# Designing a minibinder against a RelE/ParE family toxin

The target was a type II toxin-antitoxin system RelE/ParE family toxin from Actinomycetes.

Target sequence: MSWAVRYAPRAAKALRKLDKPVARRVTDAMHRLAEREDPASACKALSGPLVGMWRLRVGDYRVIMDIRRSELIIIALDVGHRSTAYDD

Starting binder sequence: GSEESRYFDEKAYEIIKELYRKMSKEGKKEFIEFLEAMGDKGFRAAIKKFENTKDKYLREIVKILKKLPKENRINFMFRLLRLIVEEEQ

Here is the predicted structure of the unmutated complex.
């Protein structure tokens, strides 16, 4: 079972600002996530203001995403460094 | 409480979705800039920057967002980022 990965404008912009090798590591991690039967099992469910969303750690970076099981789509919503990202 | 808050959010979301669909290509780009300002500079700064924008549909969206409960703002920003992905596929 294979999930599609989509990048919302904020996430796409964040990736364009990263050094190319770093951005590749993030997108590669997203592709590996999409190959899992249950991508959410590799992510942290967020709470509070971010309830209903998920976080994946990729080195010093975090990807905030929506995981839509009915459509088999993962939507990356934001990418940020752990020091400035939505961490918890 | 939270049920009324969720009902307001869902009604606001559906209205914003329809306004987004009516926007020109340039208006949609400006809407993306507004959402980026929300994330980068904060809700109040984004509202102030865009409340007098020329695009009438974006002005209406900003009016609706001004009414959001404070606790819902960041979640709603992410919902709108998701909306853009859904509408542009």
């Amino acid at each position: 079972m294979s999930w599609a990965v989509r990048y919302a404008p904020r996430a796409a912009k964040a990736l364009r600002k990263l050094d190319k090798p770093v951005a590749r590591r993030v997108t590669d991690a997203m592709h590996r996530l999409a190959e899992r039967e249950d991508p959410a099992s590799a992510c942290k469910a967020l709470s509070g203001p971010l309830v209903g969303m998920w976080r994946l750690r990729v080195g010093d970076y975090r990807v905030i995403m929506d995981i839509r099981r009915s459509e088999l789509i993962i939507i990356a919503l934001d990418v940020g460094h752990r020091s400035t990202a939505y961490d918890d | 409480g939270s049920e009324e808050s969720r009902y307001f959010d869902e009604k606001a979301y559906e209205i914003i979705k329809e306004l987004y669909r009516k926007m020109s290509k340039e208006g949609k780009k400006e809407f993306i800039e507004f959402l980026e300002a929300m994330g980068d500079k904060g809700f109040r700064a984004a509202i102030k920057k865009f409340e007098n924008t020329k695009d009438k549909y974006l002005r209406e969206i900003v009016k609706i967002l001004k009414k959001l409960p404070k606790e819902n703002r960041i979640n709603f920003m992410f919902r709108l980022l998701r909306l853009i992905v859904e509408e542009e596929q």

Every structure and binding outcome here came from a prediction of the interface, not from a measurement.

1. The first candidate carried E36D in the binder's helix 2 and came out ahead of the start in the prediction. Glutamate had only grazed target R10 and K13, whereas aspartate formed salt bridges with both and a backbone hydrogen bond to R10. The shorter side chain probably placed its negative charge better. Although binder Q89 lost its hydrogen bond to target R6, this became the running best.

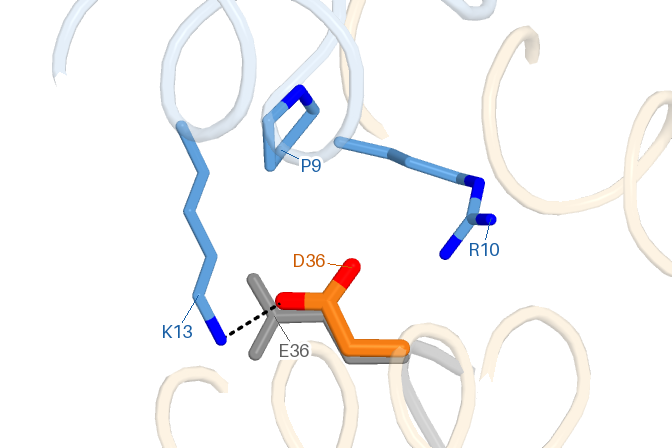
E36D beside target P9, R10 and K13, with the old side chain in gray, the new one in orange and target residues in blue. In every panel, a dashed line is a polar contact in that particular model; only those that persist from model to model count as bonds in the text.

2. With D40Y in helix 2 and I74M in helix 5, the modelled interface deteriorated. Tyrosine gave up the aspartate's salt bridge to target R10, methionine shifted from target Y86 to L50, and binder D36 lost its backbone hydrogen bond. The missing charge was a plausible cause, but neither swap was tested alone. Both were dropped.

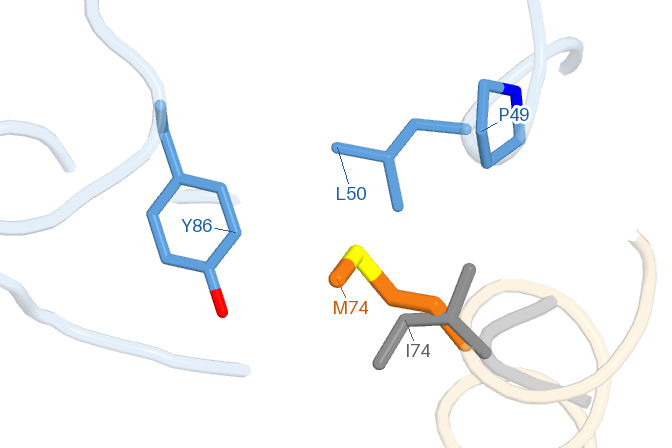
I74M with target P49, L50 and Y86.

3. V85I, in helix 5, made the candidate far less likely to bind, by the model. Valine had rested against target R6, A8 and I75, but with isoleucine the binder could not be placed reliably. That left no contacts to explain why so small an addition cost so much. Valine stayed.

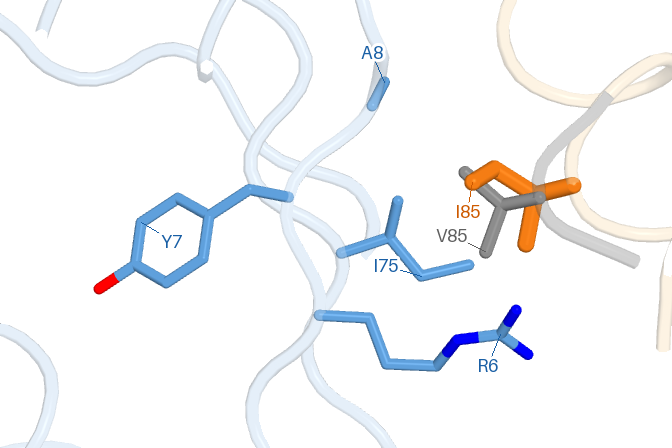
V85I with target R6, Y7, A8 and I75.

4. The helix 5 swap I74L left the prediction essentially unchanged. Leucine kept isoleucine's contact with target Y86 and also reached L50, while binder D40 lost its salt bridge to target R10. The gain and loss may have offset each other, and the running best kept isoleucine.

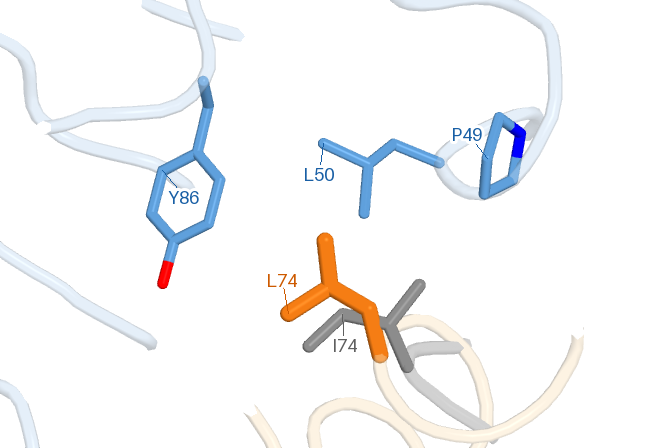
I74L with target P49, L50 and Y86.

5. G39A, in helix 2, was predicted to stabilize the complex. Glycine had scarcely reached target R10 and Y86, while alanine settled against R10. Binder N75 gained a hydrogen bond to the backbone of target V51, though binder D36 lost its backbone bond to target R10. The added packing and alanine's greater preference for helices could both have helped. The swap joined E36D in the running best.

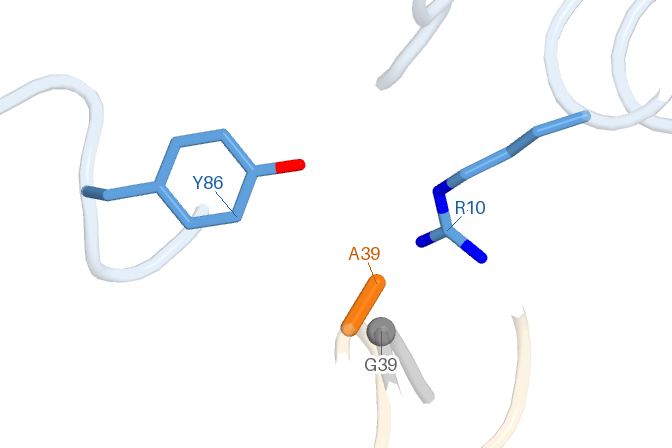
G39A with target R10 and Y86.

6. F78W, in helix 5, was computed to be strongly unfavorable. Phenylalanine had sat in a hydrophobic patch formed by target L50, M53, L77 and Y86. Tryptophan kept most of that patch, but lost Y86 and met the target's charged R10 and D78. The larger ring apparently fitted the space poorly, and it was discarded.

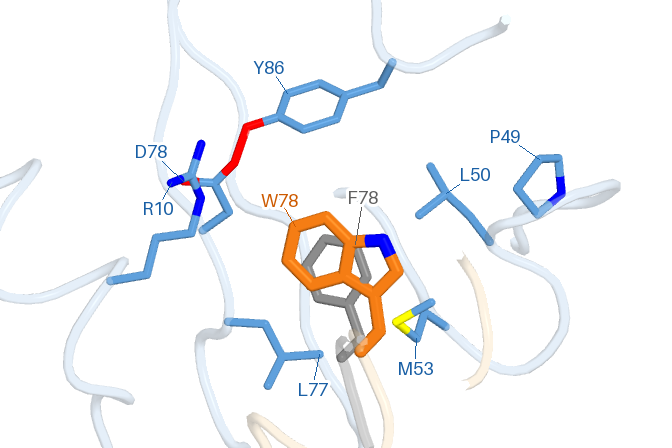
F78W among target R10, L50, M53, L77, D78 and Y86.

7. The candidate with L81Q, in helix 5, finished about level with the running best in the prediction. Like leucine, glutamine lay against target R10, and it added a hydrogen bond to that residue's backbone. Meanwhile, binder R82 came close to the similarly positive target R68. The new bond may only have repaid the cost of taking a polar group out of water. Leucine was retained.

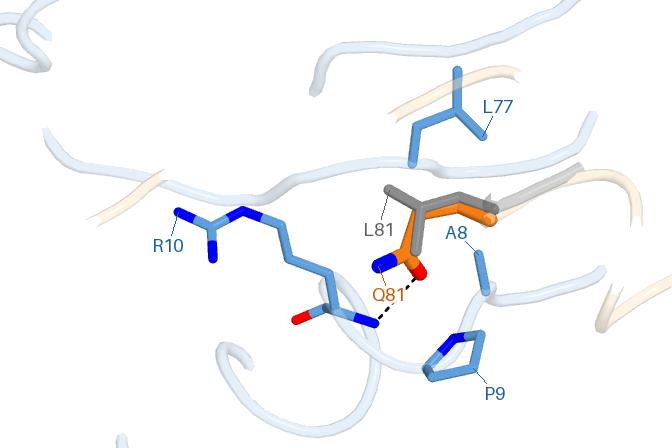
L81Q with target A8, P9, R10 and L77.

8. After I15L in helix 1 and F34L in helix 2, the modelled interface improved. Neither position made lasting contact with the target before or after, and the only new feature was binder R82 nearing target R68, a pairing that should repel. The contacts therefore did not explain the gain. A change in the binder's internal packing was possible, and both swaps were carried forward with their separate effects unknown.

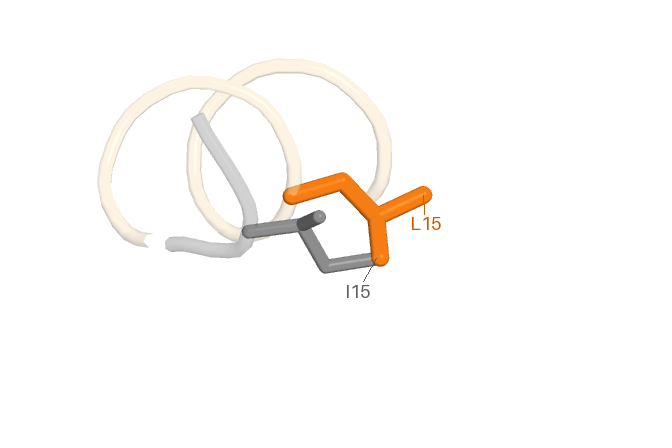
I15L, with no target residue near enough to be drawn.

9. V85Y, in helix 5, made the candidate more likely to bind, by the model. Tyrosine preserved valine's contacts with target A8 and I75 and extended to R6, perhaps because a flat ring can lie well along an arginine. Elsewhere, binder A39 met target Y86, while binder F43 gained a backbone-to-backbone hydrogen bond with target D87 and packed against D88. These gains seemed to outweigh the loss of binder I32's contact with target P9 and binder R82's salt bridge to target D66. The swap entered the running best.

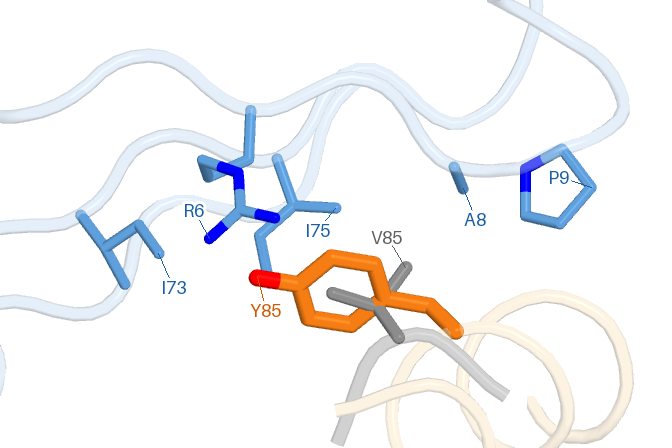
V85Y with target R6, A8, P9, I73 and I75.

10. Y85A, at the same position, came out far behind in the prediction. Alanine still touched target A8 but could not reach R6 or I75. Binder A39 and F43 also lost their hold on the target's tail, Y86 to D88. The return of binder I32 to target P9, and of binder R82 to target D66 and I75, did not compensate. A methyl group was probably too small to cover this surface, and tyrosine stayed.

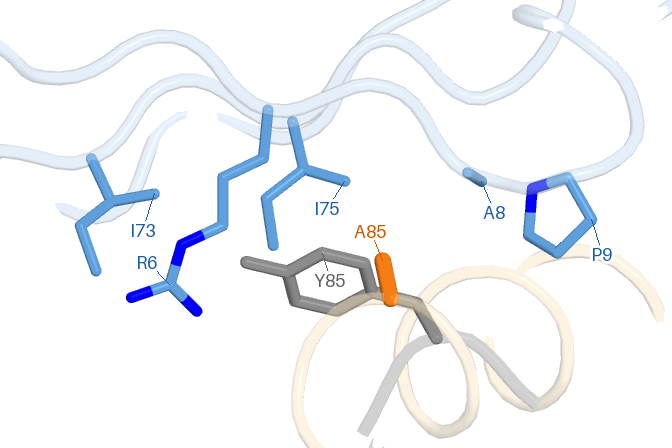
Y85A with target R6, A8, P9, I73 and I75.

11. R73G, in helix 5, was predicted to destabilize the complex severely. Arginine had formed a salt bridge with target D88, whereas glycine made no steady contact, and binder F43 also let go of target D87 and D88. This suggested that the positive charge helped hold the acidic tail in place, although glycine may also have loosened the helix. The swap was rejected.

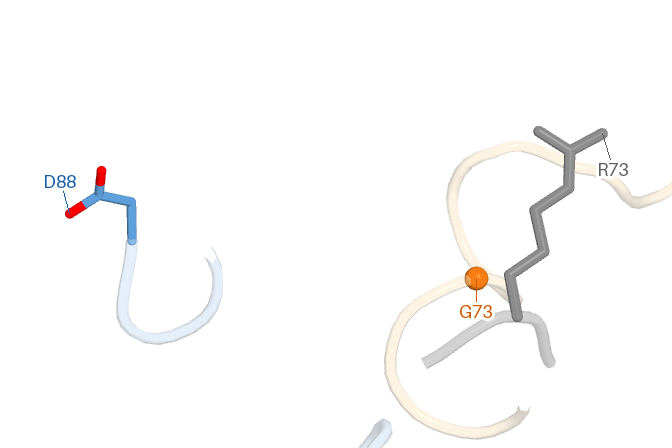
R73G with target D88.

12. Pairing A39E in helix 2 with F78V in helix 5 made binding much less likely, by the model. Alanine had touched target R10 and Y86, and phenylalanine had filled the hydrophobic patch, which by now included target I64. The new candidate had no dependable bound arrangement. Valine may have left a gap, or glutamate may have crowded its neighbors, but the effects could not be separated. Neither swap was kept.

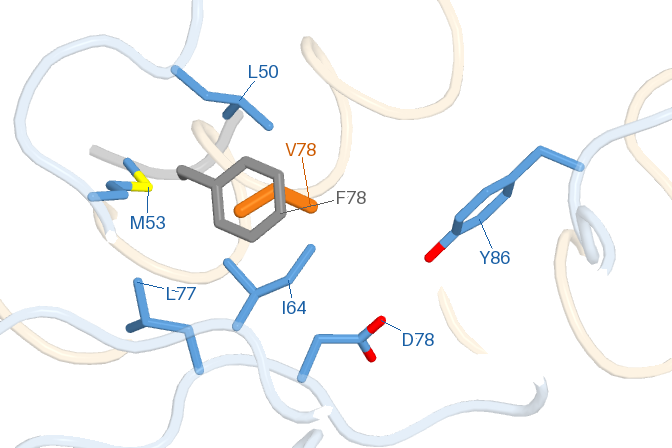
F78V among target L50, M53, I64, L77, D78 and Y86.

13. Together, F43Y in helix 3 and R73N in helix 5 were computed to be highly unfavorable. Both positions disengaged from the target's tail, losing the backbone bond to D87 and the packing and salt bridge at D88. Binder I74 picked up target L50. Removing the positive charge might have been enough, as R73G suggested, so tyrosine's own effect remained unclear. The running best stood.

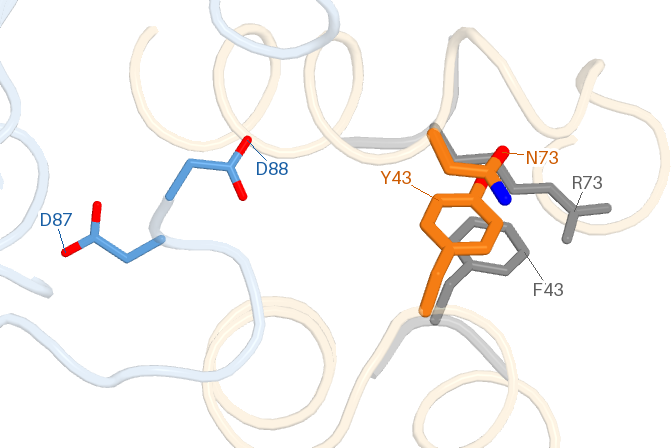
F43Y and R73N with target D87 and D88.

14. With D36L in helix 2, the modelled interface deteriorated sharply. Aspartate had paired with target R10 and K13, and the leucine version could not be docked with any certainty. Leucine has a similar branched shape but no charge, which pointed to the lost salt bridges as the likely cause. Aspartate remained.

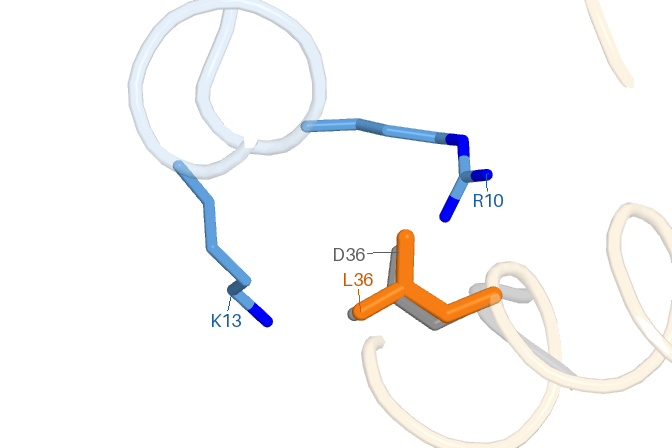
D36L laid onto the earlier design's pose, with target R10 and K13.

15. The candidate carrying R73F in helix 5 fell far behind in the prediction and was set aside. Phenylalanine found no stable contact to replace the salt bridge with target D88, and binder A39 and F43 lost their tail contacts. New packing against target P49, L50 and D78 did not make up for it. A bulky residue had now fared much like glycine, supporting charge as the important property here.

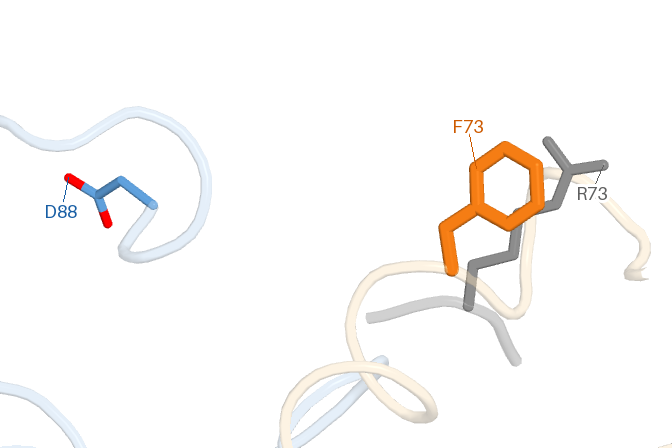
R73F with target D88.

16. F78Y, in helix 5, was predicted to destabilize the complex greatly. Tyrosine made a hydrogen bond to target R62 and touched D78, but lost phenylalanine's packing against target L77 and Y86. Binder I74 and N75 lost their packing and hydrogen bonds, respectively, with target P49, and binder E86 approached the similarly negative target D66. Accommodating the hydroxyl probably shifted the helix, at a cost the new bond could not cover. Phenylalanine was kept.

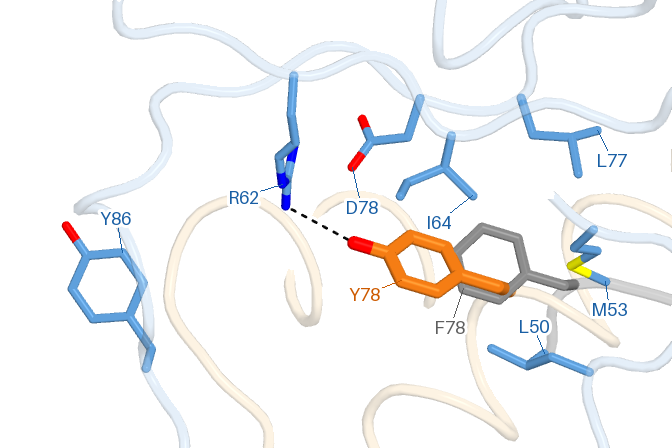
F78Y among target L50, M53, R62, I64, L77, D78 and Y86.

17. Combining D36E in helix 2 with Y85A in helix 5 was computed to be very unfavorable. Glutamate kept the salt bridge to target R10 but not to K13, and alanine again touched only target A8. Backbone hydrogen bonds to target P49 and D87 disappeared, although binder R82 paired with target D66 again. Y85A alone had already caused a large predicted loss, so the share due to D36E was uncertain. Both swaps were dropped.

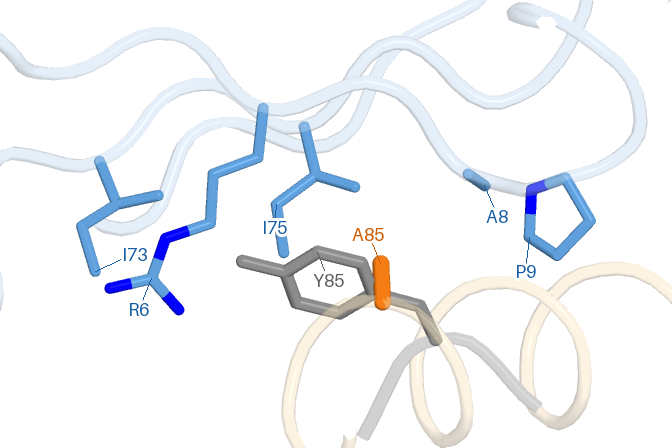
Y85A with target R6, A8, P9, I73 and I75.

The best design overall was candidate 9, carrying I15L, F34L, E36D, G39A and V85Y. It came out far ahead of the start in the prediction, with a confidently modelled interface.

Final binder sequence: GSEESRYFDEKAYELIKELYRKMSKEGKKEFIELLDAMADKGFRAAIKKFENTKDKYLREIVKILKKLPKENRINFMFRLLRLIYEEEQ

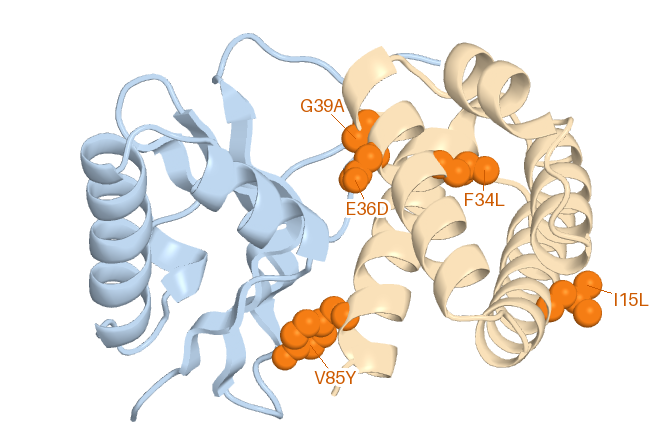
The whole final complex, with the target in pale blue, the binder in pale orange and side chains that differ from the start as orange spheres.

Against this target, the predictions favored a hydrophobic center flanked by matching charges. Binder F78 suited the patch of target L50, M53, I64, L77 and Y86, while binder N75 bonded to the backbone of target P49 and V51. The target's basic R10 and K13 were best met by a short acidic side chain at binder position 36, with A39 and D40 nearby. Its acidic tail called for a positive residue at binder position 73, accompanied by F43. Tyrosine was the best residue tried at binder position 85, covering target R6, A8 and I75, and leucines at binder positions 15 and 34 helped as a pair away from the interface.

The predictions argued against removing the charge at binder position 36 or 73, enlarging the ring or adding a hydroxyl at 78, and using alanine or isoleucine at 85. They also gave little reason to pursue a new hydrogen bond at the expense of existing packing.